# Designing a nanobody against UPF0102 protein AN477_22195

The target is UPF0102 protein AN477_22195 from Alicyclobacillus.

Target sequence: MNDRQLLGRAGEEFVERYLGSCLGWNIVSRNWRCAAGELDLVAIEHECLVIVEVRTRRGIETGRAVEAVDRKKLRQLYRVIPFFLAAFQSLSQLPLRLDVVALHIEHWTVQELTHVRNALILDLLYS

Starting nanobody, numbered sequentially: QVQLQESGGGLVQAGGSLRLSCAASGTISSIEIMGWYRQAPGKEREFVATIYPRGTLIYADSVKGRFTISRDNAKNTVYLQMNSLKPEDTAVYYCAVGRLGSGTGFDNYQYWGQGTQVTVSS

Here is the predicted structure of the unmutated complex.
């Protein structure tokens, strides 16, 4: 596993702890994969199934572009989500939401965390 | 290892009630999520209800408002109160338990009971 992969996994582990320990969410899965792609984290907030896309970056880039979900990513999620729901029958009837959690990391330390709830709405400008 | 024993099944007339119980023993620290599934003859196993460790309850649409899941952590036991029973509720009911985030087992459940029959007559 190279340094980029290690940074991504460390970021996902940080976000998992934030969602679970700080927000009290139930973590359903980590790095779930199927033939159509992968999901970083899946959790439950109350009775809402939340797909959580984790973004990590280094440097001084602003957080605005990192927080958006582009159409390519959305298409990937649309392909993966049905496979997930087939594997998690108990969750298939819940309302579903997409969140993005963006981390700014320097020297393996999280400098900033930005949590964008219901990030699908931010994509309306791209339709 | 975790062993599960269901009880409380039986024959009941439509409109009646039953309460299922499932006691867990063994490596109890492996248990976070508990739930109920059912399988009617010739059909696939289907989800009924789940209780999460932080209190979230999830039900299949077909049983909402009629069934209630609960747990007693001191007894390591999960319950299913089934009210307003219908003939289509006839099935073998299975309890299941598991650990969240493992990525193993069907629907995050690693341990399954042997099942208890529920028969609802018209």
């Amino acid at each position: 596993m190279n340094d980029r992969q290690l940074l991504g996994r460390a970021g996902e582990e940080f976000v998992e702890r934030y969602l679970g320990s700080c927000l009290g969410w139930n973590i359903v899965s980590r790095n779930w994969r199927c033939a159509a792609g992968e999901l970083d984290l899946v959790a439950i907030e109350h009775e809402c199934l939340v797909i959580v896309e984790v973004r990590t970056r280094r440097g001084i880039e602003t957080g605005r572009a990192v927080e958006a979900v582009d159409r390519k990513k959305l298409r990937q999620l649309y392909r993966v989500i049905p496979f997930f729901l087939a594997a998690f029958q108990s969750l298939s009837q819940l309302p579903l939401r997409l969140d993005v959690v963006a981390l700014h990391i320097e020297h393996w330390t999280v400098q900033e965390l930005t949590h964008v709830r219901n990030a699908l709405i931010l994509d309306l400008l791209y339709s | 290892q975790v062993q599960l024993q269901e009880s409380g099944g039986g024959l009941v007339q439509a409109g009646g009630s039953l309460r299922l119980s499932c006691a867990a023993s063994g490596t109890i620290s492996s248990i976070e999520i508990m739930g109920w599934y059912r399988q009617a003859p010739g059909k696939e196993r289907e989800f009924v209800a789940t209780i999460y460790p932080r209190g979230t309850l999830i039900y299949a649409d077909s049983v909402k408002g009629r069934f209630t899941i609960s747990r007693d952590n001191a007894k390591n036991t999960v319950y299913l109160q089934m009210n307003s029973l219908k003939p289509e509720d006839t099935a073998v009911y299975y309890c299941a338990v598991g650990r969240l985030g493992s990525g193993t087992g069907f629907d995050n459940y690693q341990y399954w009971g042997q099942g208890t029959q529920v028969t609802v007559s018209s």

All structures and binding outcomes here are computed predictions, and none has been measured.

## Round 1: Y to N at position 52

The binder's Y52, in CDR2, packs against target N26 and I44. With asparagine there, the design scores far below the baseline, which is still the starting nanobody. No reliable pose emerges. A small polar amide probably cannot cover the surface that the aromatic ring does.

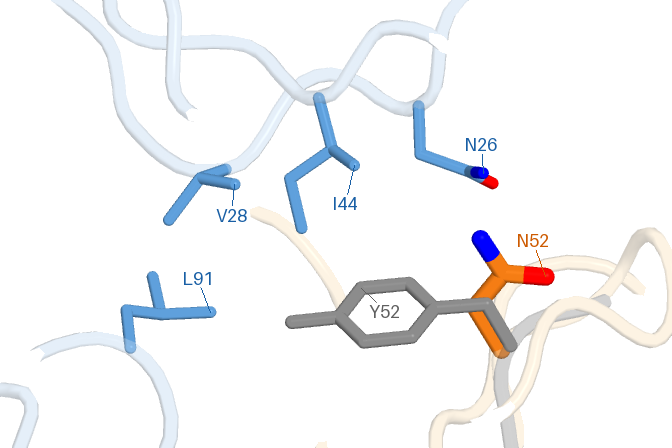
Y to N at position 52 near target N26, V28, I44 and L91, with the old side chain gray, the new one orange and the target blue. Here and below, any dashes link polar atoms that lie close in one sampled model; the description keeps to bonds found in a majority of the models.

## Round 2: Y to A at position 52, D to W at 107, N to I at 108

Alongside Y52, two CDR3 residues change. D107 lies against target F88 and S90 and hydrogen-bonds to S90 and the Q89 and S90 backbone, while N108 touches F88.

This variant also scores far below the baseline, with its placement uncertain. Losing the ring or the aspartate's hydrogen bonds could each be responsible.

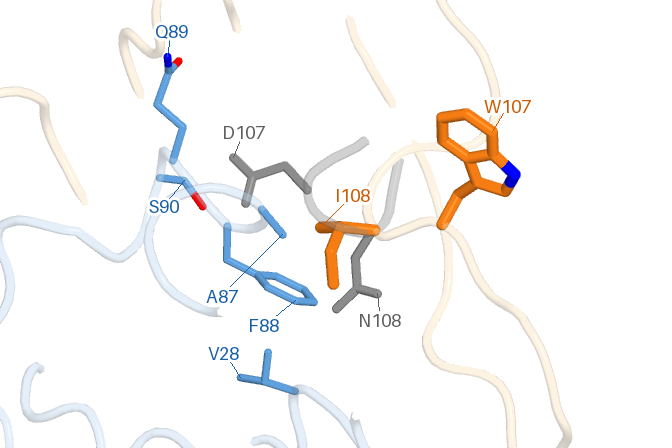
D to W at position 107 and N to I at 108, with target F88, Q89 and S90.

## Round 3: Y to W at position 52, F to L at 106, D to T at 107

Y52 and D107 change again, now with CDR3's F106, which rests on target Q89. The result scores far below the baseline and has no dependable pose. Tryptophan keeps an aromatic ring but may be too bulky, although its effect is not isolated.

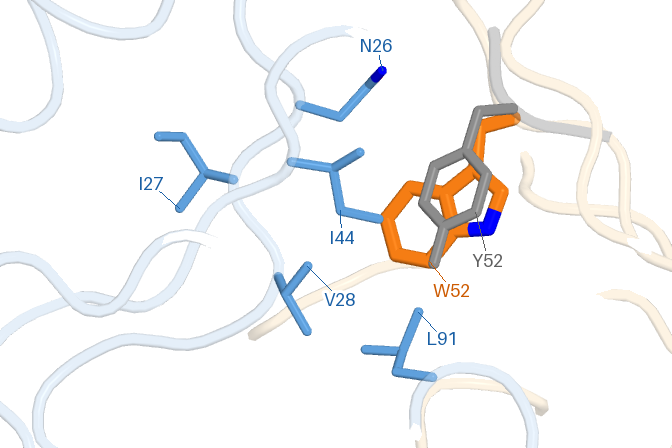
Y to W at position 52, beside target N26, V28 and I44.

## Round 4: T to V at position 50, Y to K at 52, L to F at 57

In CDR2, T50 grazes target S90, Y52 covers N26 and I44, and L57 brushes E47. The trio scores far below the baseline, without a settled binding mode. Lysine, flexible and charged, is plausibly a poor substitute for a flat ring.

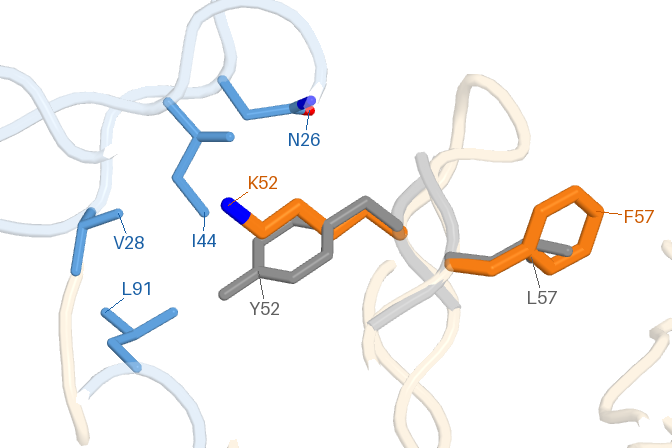
Y to K at position 52 and L to F at 57, with target N26, V28 and I44.

## Round 5: I to V at position 58

I58 in CDR2 packs against target L94. Shortening it by one carbon gives a design that scores far below the baseline and cannot be placed with confidence. This hydrophobic contact may need isoleucine's full reach.

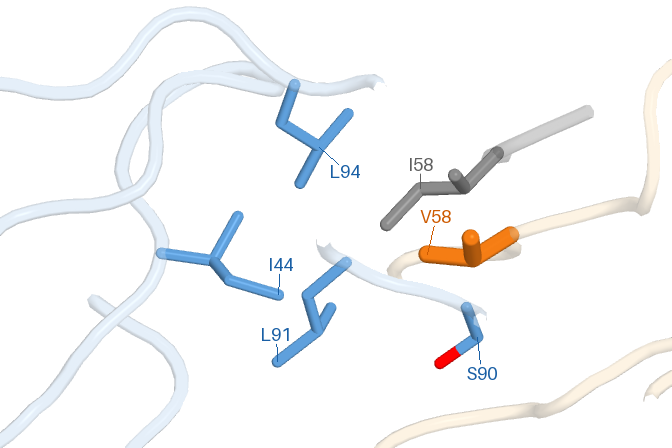
I to V at position 58, among target I44, S90, L91 and L94.

## Round 6: Y to Q at position 52, S to G at 102, D to G at 107

CDR3's S102 only skims target R30, whereas Y52 packs against N26 and I44 and D107 bonds to Q89 and S90. The combination scores far below the baseline, its pose unresolved. Besides the lost side chains, two new glycines may make CDR3 too mobile.

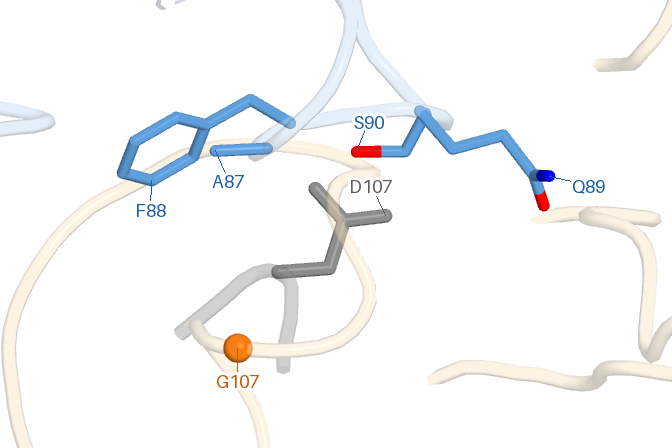
D to G at position 107, opposite target A87 through S90.

## Round 7: Y to F at position 52, L to P at 57, D to S at 107

Y52 loses only its hydroxyl, while L57, at the edge of target E47, and D107, against F88 to S90, are also replaced. Again the design scores far below the baseline, with no trustworthy pose. Proline may distort CDR2 and serine may miss the aspartate's partners, so this does not show that the hydroxyl matters.

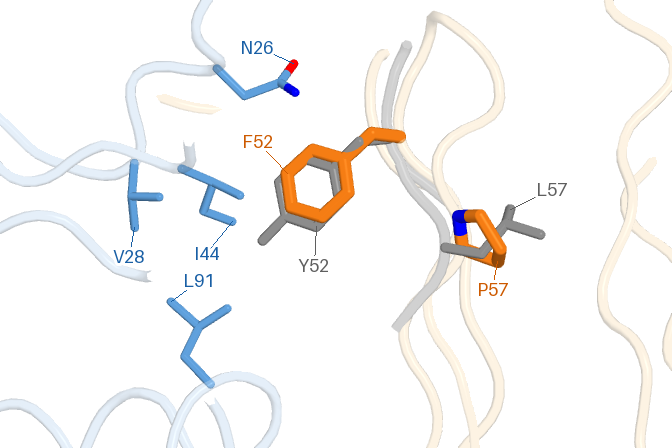
Y to F at position 52 and L to P at 57, near target N26 and I44.

## Round 8: Y to W at position 52, R to P at 54, I to A at 58

Between Y52 and I58, which touch target N26, I44 and L94, sits R54. It hydrogen-bonds to the target's G20 backbone and lies along G20, G24 and N26.

The variant scores far below the baseline and finds no convincing position. Three CDR2 contacts are disturbed at once, and proline cannot donate arginine's hydrogen bond.

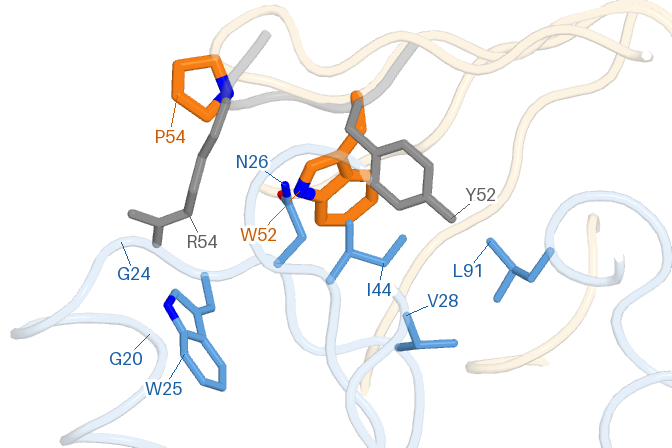
Y to W at position 52 and R to P at 54, with target G20, G24, N26 and I44.

## Round 9: L to P at position 100, G to A at 105, F to L at 106

All three sit in CDR3. L100 lightly touches target I27 and R30, G105 has no lasting contact, and F106 rests on Q89. This design scores above the baseline and takes its place.

P100 packs against target I27 and makes a backbone hydrogen bond to R30. The binder's G101 trades its backbone bond with target V28 for one to S29. A105 and L106 make no steady contact, and D107 no longer does either. Proline and alanine both restrict the backbone, which may hold the loop along the target strand, but no single mutation can be credited.

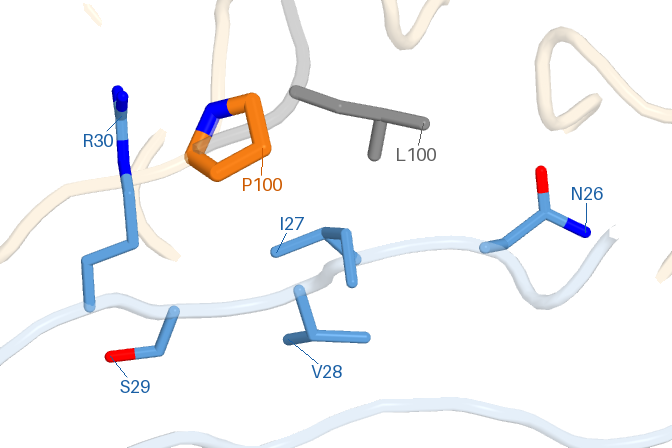
L to P at position 100, along target N26 through R30.

## Round 10: Y to I at position 52, P to R at 53, R to Y at 54

In the new baseline, Y52 covers target N26, V28 and I44, P53 grazes N26, and R54 bonds to G20 and N26. Replacing all three scores far below the baseline, and the pose becomes unreliable. Isoleucine is hydrophobic but lacks the ring's shape, and tyrosine may not reproduce arginine's bond to G20.

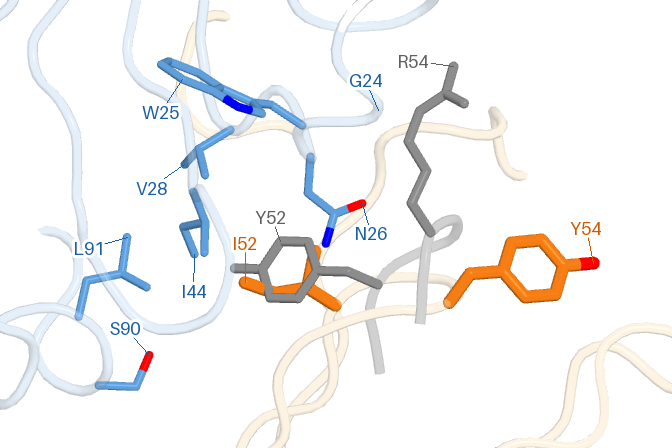
Y to I at position 52 and R to Y at 54, near target G24, N26, V28 and I44.

## Round 11: I to V at position 33, G to L at 103, D to I at 107

I33 in CDR1 brushes target I27, G103 in CDR3 brushes W32, and D107 has no stable partner. The variant scores far below the baseline, with no clear placement. Such faint contacts do not explain the drop, though the loop may need glycine's flexibility at 103.

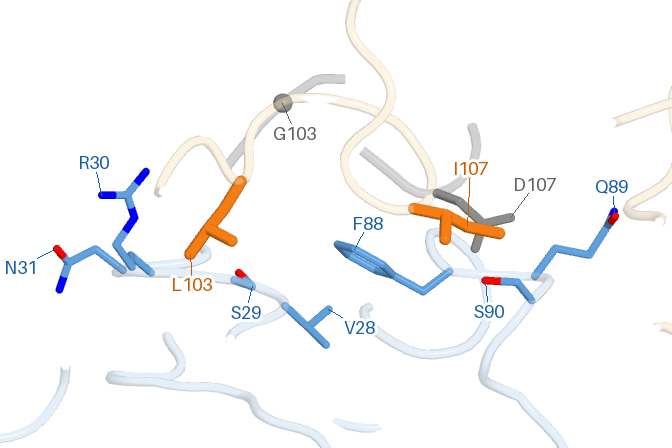
G to L at position 103 and D to I at 107, with target V28 through N31 and F88 through S90.

## Round 12: Y to K at position 52, S to L at 102, D to P at 107

Y52 sits on target N26, V28 and I44, S102 skims R30 to W32, and D107 lacks a steady contact. This set scores far below the baseline and yields no firm pose. Losing the tyrosine may be enough, though proline could also reshape CDR3.

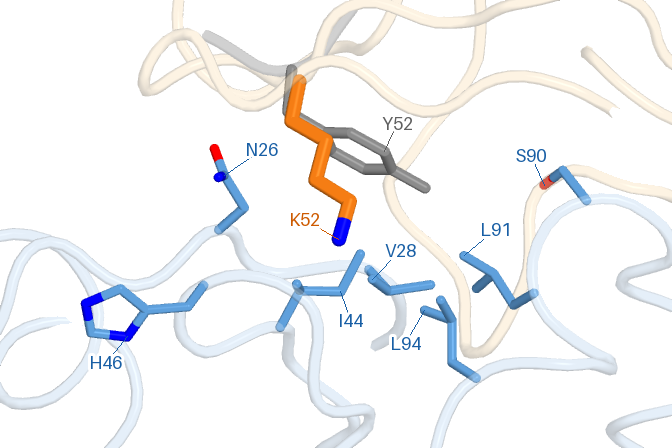
Y to K at position 52, facing target N26, V28 and I44.

## Round 13: R to Y at position 54, R to S at 99, D to E at 107

R54 bonds to target G20 and N26, CDR3's R99 lies near the similarly charged target R30, and D107 has no regular partner. The design scores far below the baseline, its position in doubt. Any relief of charge repulsion is apparently outweighed, perhaps by the loss of R54.

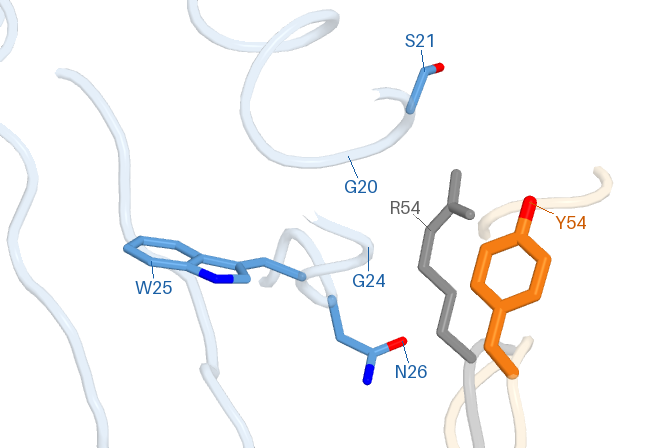
R to Y at position 54, beside target G20, G24 and N26.

## Round 14: P to N at position 53

P53 in CDR2 makes only glancing contact with target N26. The asparagine variant scores far above the baseline and is carried forward.

N53 itself still only grazes N26. Elsewhere, the binder's E32 gains a salt bridge with target R30, and R99 gains one with target E16 while packing against R30. R54 stops packing on target N26, and T56 loses a hydrogen bond to the target's H46 backbone. The benefit is probably indirect: removing proline may let CDR2 relax and the nanobody settle where these charges pair.

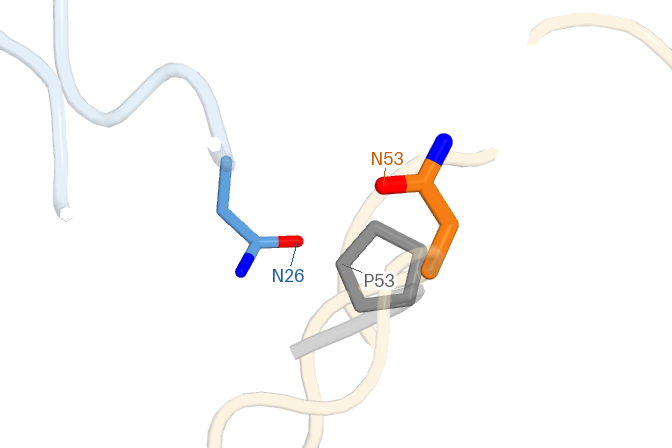
P to N at position 53, next to target N26.

## Round 15: R to Q at position 54, G to L at 55, N to L at 108

R54 bonds to target G20 and N26, G55 just reaches N26, and N108 now hydrogen-bonds to the target's V28 backbone. The variant scores far below the baseline, with no credible pose. Glutamine may be too short to reach G20, leucine may strain CDR2 at 55, and at 108 it cannot make the side-chain hydrogen bond.

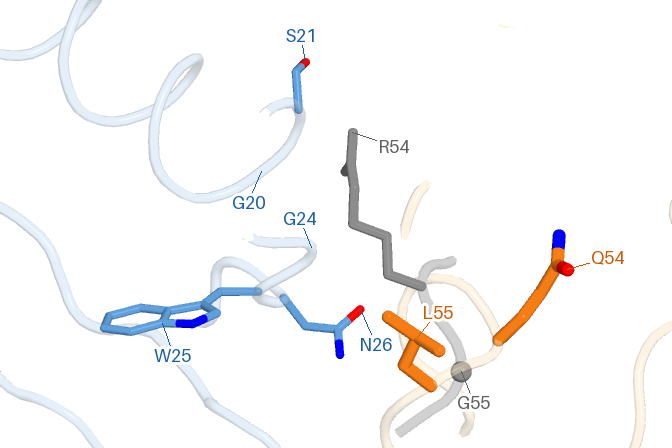
R to Q at position 54 and G to L at 55, near target G20, G24 and N26.

## The final design

The best design comes from round 14 and carries N53, P100, A105 and L106. It scores far above the starting nanobody, with a confidently predicted interface.

Final sequence: QVQLQESGGGLVQAGGSLRLSCAASGTISSIEIMGWYRQAPGKEREFVATIYNRGTLIYADSVKGRFTISRDNAKNTVYLQMNSLKPEDTAVYYCAVGRPGSGTALDNYQYWGQGTQVTVSS

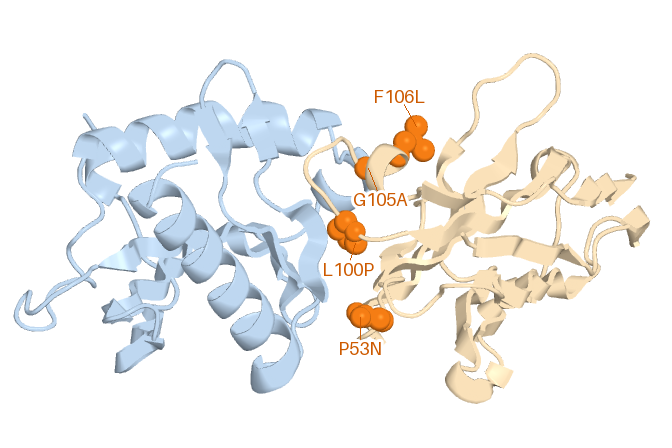
The final complex, with the target pale blue, the binder pale orange and the mutated side chains as orange spheres.

## What this target wants from a binder

The predictions favor a CDR3 that runs along the target's I27 to R30 strand, with binder P100 packing on I27 and V28, positions 100 to 102 making backbone hydrogen bonds, and N108 bonding to V28. Binder T104 and a small A105 meet target A87 and F88. Complementary charges add to this, with binder E32 opposite target R30 and binder R99 opposite target E16.

In CDR2, they favor tyrosine at 52 over target N26, V28 and I44, a long hydrogen-bond donor at 54 reaching G20, and isoleucine at 58 against S90 and L91. Binder T56 adds a hydrogen bond to target N26, and framework F47 rests on S90. Position 53 does better with asparagine than proline.

The clearest changes to avoid are a small polar residue at 52 and a shorter one at 58, each tested alone. Every replacement of R54 or D107 also scores far below its baseline, but always alongside other mutations, so the case for keeping them is less certain.